# Side-chain substitutions in a minibinder against a soybean TF-B3 domain-containing protein

The starting design was a 64-residue, three-helix minibinder directed against a TF-B3 domain-containing protein from Glycine subgen. Soja. All structures and binding effects described here came from computation rather than measurement.

Target sequence: MPPLEQQTCGRPVPRLTTRKYVWTTEVTQSMLGASYPLVLPTSVGPYVHACAQHMTILRKHAPALQWNVIVNGEKYITRPWYQFLVDSDFIHGDEISFYFRSYDKVWEMVIRRQKDWEDTDSD

Starting binder sequence: QSFEELFREHLRMLMRIQREYDAEVEREGGPSRETRRKHNRRRDDFVDEFARRNPAFREWLERQ

A model of the two together, with the target as the first chain:
Amino acid sequence: MPPLEQQTCGRPVPRLTTRKYVWTTEVTQSMLGASYPLVLPTSVGPYVHACAQHMTILRKHAPALQWNVIVNGEKYITRPWYQFLVDSDFIHGDEISFYFRSYDKVWEMVIRRQKDWEDTDSD
Amino acid sequence: QSFEELFREHLRMLMRIQREYDAEVEREGGPSRETRRKHNRRRDDFVDEFARRNPAFREWLERQ
Repeated sequence: MPPLEQQTCGRPVPRLTTRKYVWTTEVTQSMLGASYPLVLPTSVGPYVHACAQHMTILRKHAPALQWNVIVNGEKYITRPWYQFLVDSDFIHGDEISFYFRSYDKVWEMVIRRQKDWEDTDSD
Repeated sequence: QSFEELFREHLRMLMRIQREYDAEVEREGGPSRETRRKHNRRRDDFVDEFARRNPAFREWLERQ
């Protein structure tokens, strides 16, 4: 069979621009120690409103997460955040980036583990 | 001071720390590595100090 590389011109490439980057959280030592609240940046507010304070978060190779955002002046998440970190064996220095898809109001999560990050951060 | 009042104070301080970081990130056009590290140290230092001053609060939080 000939290679199919030239046929890729006819197939749509998945568009990363169909999701909008919202924010990144770095896992810190204190987050791993107890169920402290995760305070969301102010810029996240419109997206929390768009999903009616319920985040359905798609993950690569794992079931989606369902998190409710507590709104009391500011926006934060409590026990589900800590439990997620523990269940997924995060360590200090790992990063989690959140994206939002406006068309279906679903979030996507991208994880960068510190061990993988070391190859890209030479400074 | 009840644990709920302590939680609100803890949360208020975390929110202040976050707002200051967000403003710094905006002024820089995005988080630099140094600004991110400074923020993470500041947050963790606060969390550790608050827990040290209020040891029953950490135990209460762990049970929630």

Helix 1 lay along the target's loops. Its Phe7, His10, Leu11, Leu14, Met15 and Gln18 covered a largely nonpolar surface formed by target Tyr36, Pro37, Val39, Pro41 and Tyr76, while its Asp22 hydrogen-bonded to the backbone of target Thr42. Helix 2 was more polar, with binder Arg36 and Asn40 engaging target Glu26, and binder Asp44 bonding to target Thr28 and Ser30. Helix 3 reached target Ala34, Ser35 and Tyr36.

Each mutant was built from the current lead, initially this design, and compared with it. Substitutions always refer to the binder.

## Q18R/N40D

Q18R/N40D produced a large predicted loss. Gln18 had packed against target Val39 and Pro41, and Asn40 had hydrogen-bonded to target Glu26; the mutant could not be placed reliably. An aspartate facing Glu26 might be repelled, although the two substitutions were not separated.

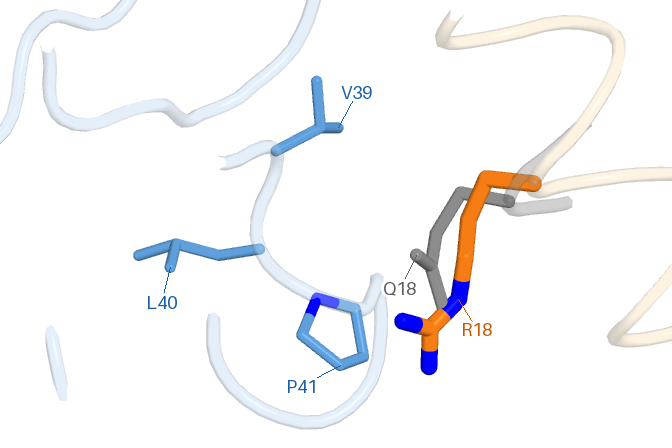
Q18R near target Val39, Leu40 and Pro41, with the old side chain gray, the new one orange and target residues blue. The close-ups each come from a single predicted structure, whose polar contacts are dashed; the text counts only contacts that most of the models share.

## D22T

With D22T alone, the modelled interface deteriorated sharply, leaving no dependable binding mode. Asp22 in helix 1 had rested on target Pro41 and bonded to the Thr42 backbone. Threonine, uncharged and branched, probably could not reproduce this interaction.

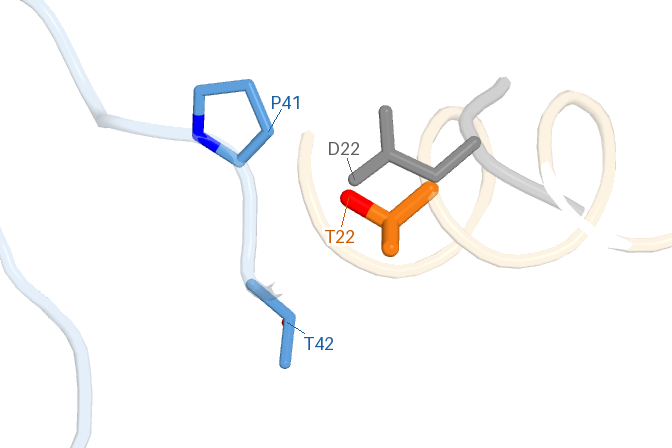
D22T beside target Pro41 and Thr42.

## F7R/R36Y

F7R/R36Y was predicted to be strongly deleterious, and its position on the target was uncertain. It replaced the ring lying on target Pro37 and Tyr76 with a charged group, and removed the salt bridges from Arg36 to target Glu26 and Glu95. Either change could have contributed.

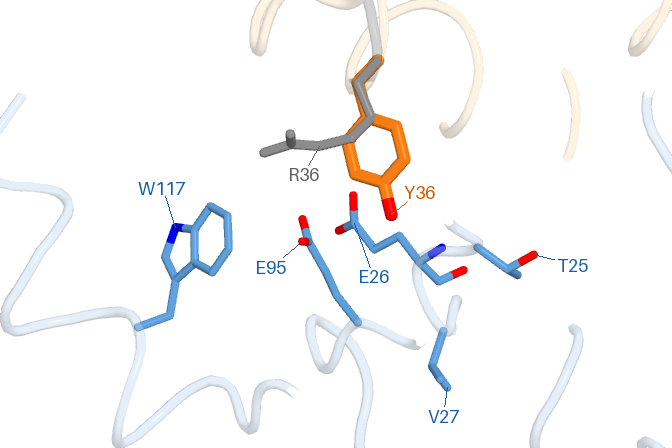
R36Y overlaid on the earlier design's pose, near target Glu26 and Glu95.

## L11I/D44V

The predicted effect of L11I/D44V was strongly negative, and no credible complex emerged. Isoleucine reshaped a side chain that had packed on target Pro37 and Tyr76. Valine, lacking polar side-chain atoms, could not have kept the hydrogen bonds of Asp44 to target Thr28 and Ser30.

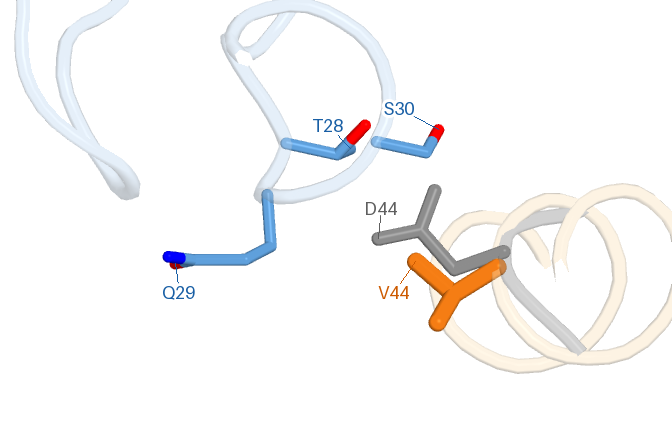
D44V superimposed on the earlier pose, beside target Thr28, Gln29 and Ser30.

## M15V/L61A

M15V/L61A gave a predicted gain and became the current lead. Val15 kept methionine's contacts with target Val39 and Glu74. In helix 3, Ala61 stopped packing on target Ser35 but retained the backbone hydrogen bond to it and the contact with Tyr36, which binder Phe57 now also met. Smaller side chains may have let the helices settle better, though neither was tested alone.

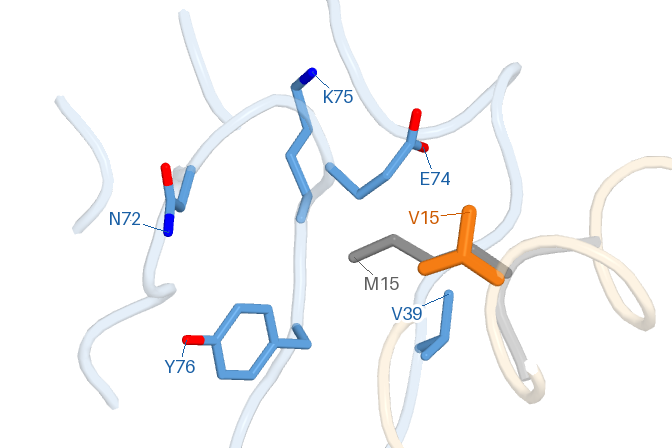
M15V near target Val39, Glu74 and Tyr76.

## H10Q

The modelled interface improved with H10Q, which was carried forward. His10 had packed on target Tyr36 and Pro37, whereas glutamine only grazed them, and binder Leu14 shifted from Val39 to Tyr36. Removing the ring may have made room for the leucine. However, binder Phe7 also left target Tyr76 and binder Asp44 lost its bond to the Gln29 backbone, so the contacts explained the gain poorly.

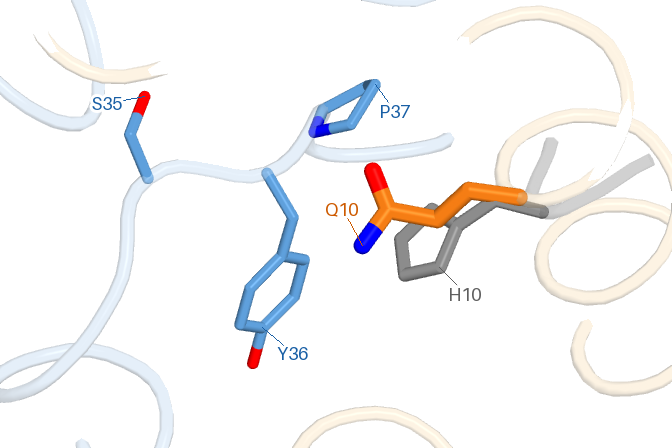
H10Q beside target Ser35, Tyr36 and Pro37.

## V15L/D22V/R58T/E62N

A large predicted loss followed V15L/D22V/R58T/E62N, with no trustworthy pose. Valine could not supply the side-chain bonding of Asp22 to target Thr42, a plausible cause given D22T. The mutant also enlarged the residue on target Val39, removed the arginine bonded to the backbone of target Gly33, and altered the marginal Glu62.

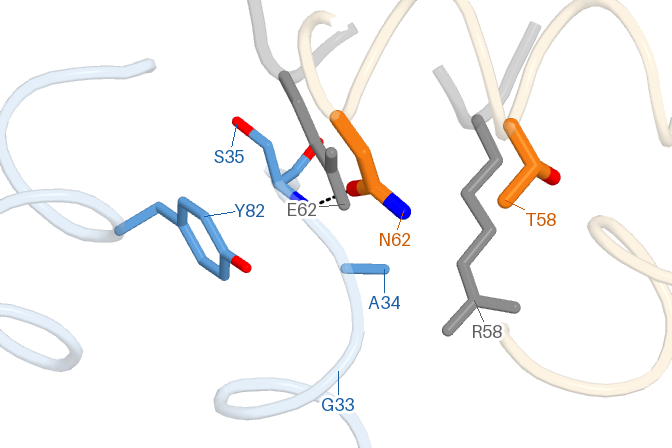
E62N and R58T near target Gly33, Ala34, Ser35 and Tyr82.

## F7Y/R19M/R58E/E62K

F7Y/R19M/R58E/E62K was predicted to be neutral and was not retained. Tyr7 still packed on target Pro37. Met19 gave up arginine's salt bridge to target Glu74 and hydrogen bonds to Leu40 and Thr42, resting on Lys75 instead. In helix 3, Lys62 took over the bond to the target Gly33 backbone, while Glu58 bonded to that of Ser35. Gains and losses may have cancelled.

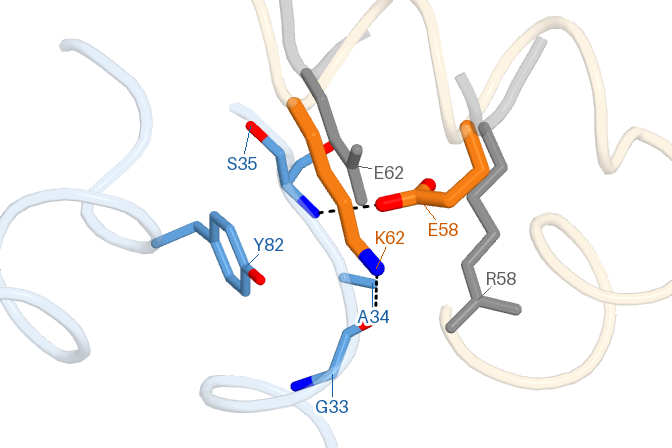
E62K and R58E near target Gly33, Ala34, Ser35 and Tyr82.

## E26A/R36M

E26A/R36M left predicted binding essentially unchanged, and the lead stood. Binder position 26 had no stable partner before or after. Arg36 by now only brushed target Glu26, and methionine was similarly peripheral, so there was apparently little to lose.

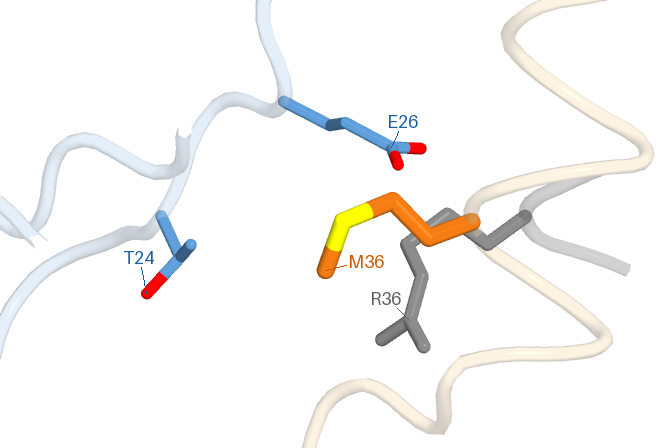
R36M near target Thr24 and Glu26.

## F3N/E26A/A51F/E62A

F3N/E26A/A51F/E62A was predicted to be beneficial, and all four substitutions entered the current lead. Positions 3 and 26 made no lasting target contact, and position 62 remained marginal. In helix 2, Phe51 reached target Ala34 and Tyr36, where alanine had had no steady partner. This added nonpolar packing was a plausible source of the gain, but no mutant isolated it.

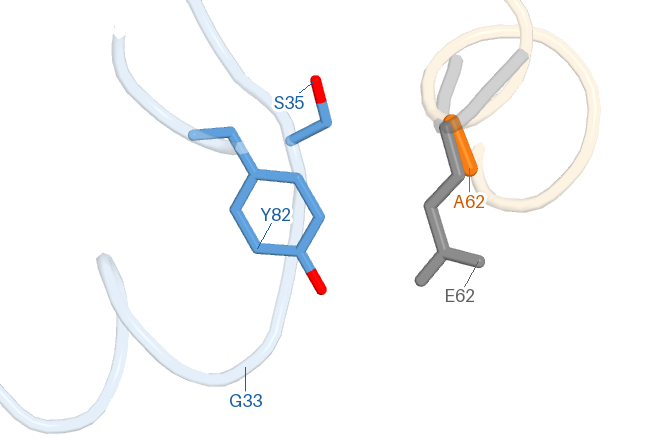
E62A near target Gly33, Ser35 and Tyr82.

## D44F

D44F caused a large predicted loss. Phenylalanine still packed on target Ser30, but lost contact with Thr28 and the hydrogen bonds to both. These hydroxyl-bearing residues appeared to need a polar partner.

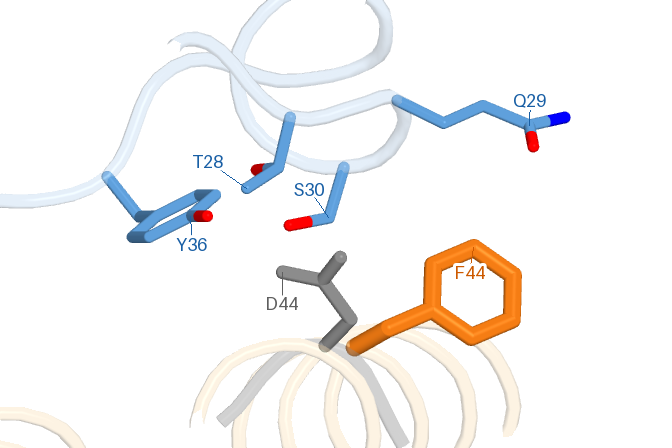
D44F beside target Thr28, Gln29 and Ser30.

## D44E

The predicted effect of D44E was negligible, so aspartate stayed. Glutamate preserved the hydrogen bonds to target Thr28 and Ser30 and added others to the Gln29 and Ser30 backbone. The site seemed to tolerate a longer carboxylate without rewarding the extra contacts.

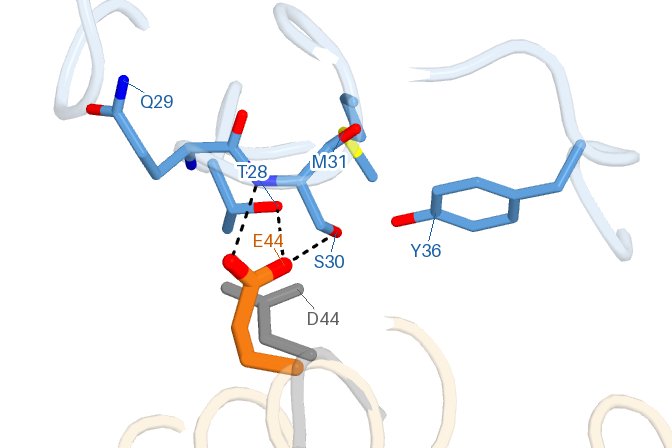
D44E beside target Thr28, Gln29 and Ser30.

## L14M

The modelled interface deteriorated with L14M. Leu14 had packed against both target Tyr36 and Pro37, but methionine reached only Tyr36. Leucine's branched shape probably filled the space between the two rings better.

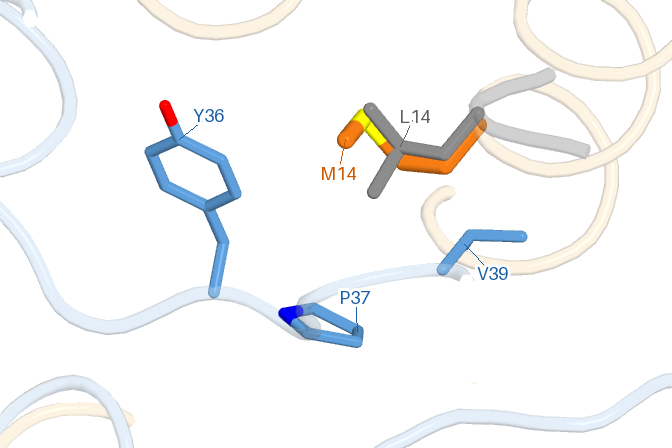
L14M near target Tyr36, Pro37 and Val39.

## D22N/D44N

D22N/D44N was predicted to be strongly deleterious. Asn22 still bonded to target Thr42, but lost the backbone bond and the packing on Pro41, which binder Gln18 also left. Asn44 kept the hydrogen bonds to target Thr28 and Ser30 but no longer packed on Thr28. Since amides resemble the original acids in shape, negative charge probably mattered at one or both positions.

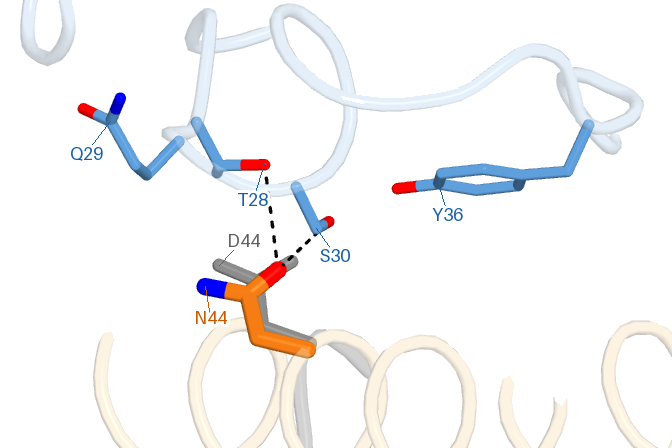
D44N beside target Thr28, Gln29 and Ser30.

## R36G/D44P/R58K/Q64L

For R36G/D44P/R58K/Q64L the predicted effect was strongly negative, and the binder's placement became unreliable. Arg36 had formed a salt bridge with target Glu26 in the current lead, and Asp44 had bonded to Thr28 and Ser30. Glycine and proline removed both side chains and may also have destabilized helix 2. The roles of the changes near target Gly33 and Arg79, at positions 58 and 64, remained unresolved.

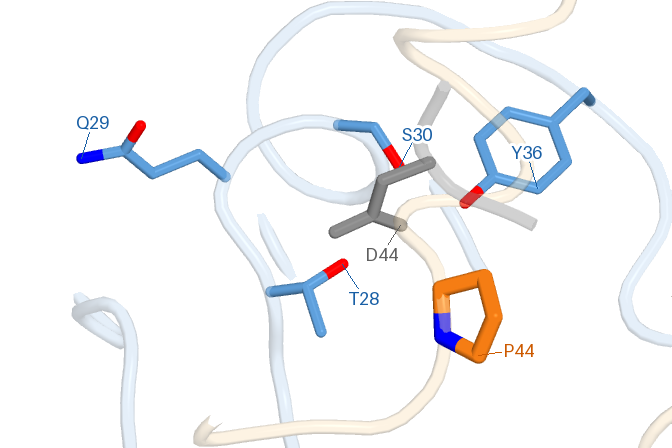
D44P laid onto the earlier pose, near target Thr28, Gln29 and Ser30.

## F7L/R19E/D22Y/Q64N

F7L/R19E/D22Y/Q64N resulted in a predicted loss. Glu19 replaced the salt bridge to target Glu74 with a like-charge pairing, and Tyr22 packed on Pro41 without bonding to Thr42. Both were plausible liabilities. Leu7 maintained the contact with target Pro37, and position 64 stayed peripheral.

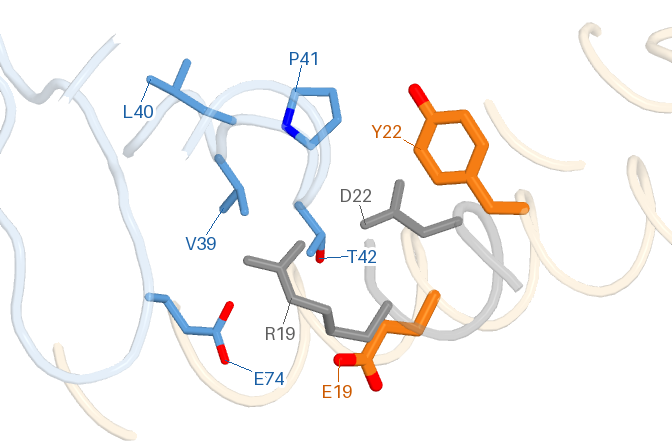
D22Y and R19E near target Pro41, Thr42 and Glu74.

## L14F/Q18M/D22P/V47M

L14F/Q18M/D22P/V47M brought a large predicted loss, with no convincing bound arrangement. Larger residues at positions 14 and 47 may have crowded target Tyr36, while Met18 altered the side chain lying on Val39 and Pro41. Proline removed the carboxylate facing target Thr42 and could have distorted helix 1.

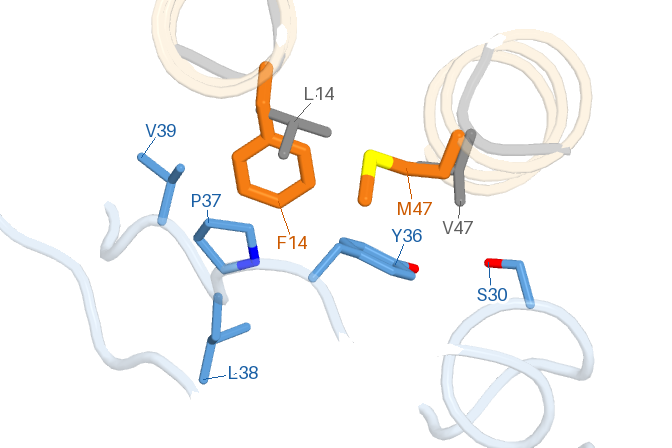
L14F and V47M overlaid on the earlier pose, around target Ser30, Tyr36 and Pro37.

## E20A/E34A

E20A/E34A was predicted to be neutral and was not adopted. Neither binder position, in helices 1 and 2 respectively, had a persistent target contact with either side chain, consistent with the lack of effect.

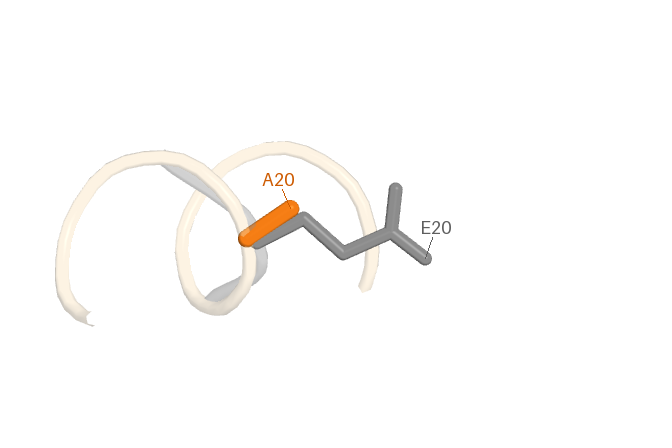
E20A, with no target residue close enough to be drawn.

## F7S/L11K/R58K/A61P

The predicted effect of F7S/L11K/R58K/A61P was negative. Ser7 no longer met target Pro37, and Lys11 kept leucine's contacts but brought a charge to Pro37 and Tyr76. Lys58 and Pro61 lost the hydrogen bonds to target Gly33 and Ser35, and binder Phe51 left Tyr36. New packing by binder Val47 and Trp60 apparently did not compensate.

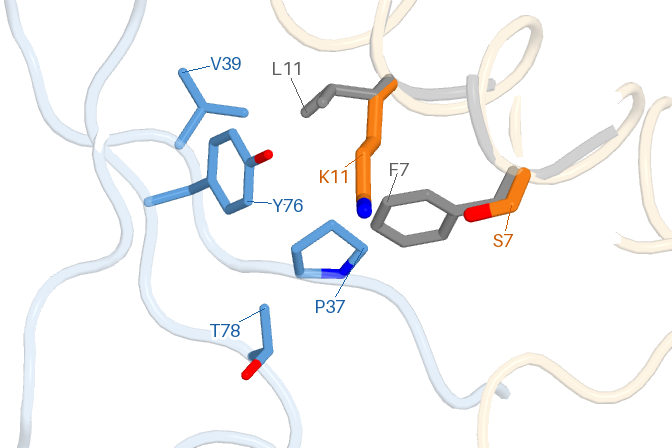
L11K and F7S near target Pro37, Val39 and Tyr76.

## The final design and the preferences of the target

The best design was the lead carrying F3N/H10Q/M15V/E26A/A51F/L61A/E62A. It showed a large predicted gain over the start, with a confidently modelled interface.

Final binder sequence: QSNEELFREQLRMLVRIQREYDAEVAREGGPSRETRRKHNRRRDDFVDEFFRRNPAFREWAARQ

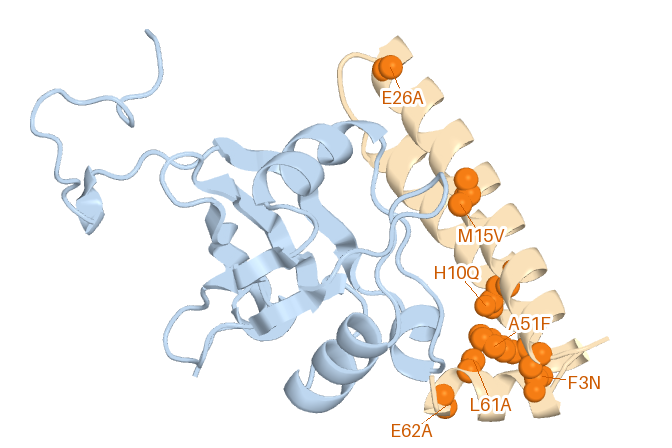
The final complex, with the target pale blue, the binder pale orange and side chains that differ from the start as orange spheres.

The predictions favored a nonpolar core flanked by two acidic anchors. The core comprised binder Phe7, Leu11, Leu14, Val15, Val47 and Phe51, covering target Ala34, Tyr36, Pro37, Val39 and Tyr76. Single substitutions supported leucine over methionine at binder position 14 and glutamine over histidine at 10, whereas Val15, Phe51 and Ala61 were supported only in combination. The anchors were binder Asp22 against target Thr42, and aspartate or glutamate at binder position 44 against target Thr28 and Ser30. Binder Arg19, Arg36 and Asn40 complemented target Glu74 and Glu26, although both arginines were replaced in neutral mutants.

Above all, the predictions argued against removing either anchoring carboxylate. On the weaker evidence of combined substitutions, they also disfavored acids facing target Glu26 or Glu74, charges on the Pro37 and Tyr76 patch, and proline within the binder's helices.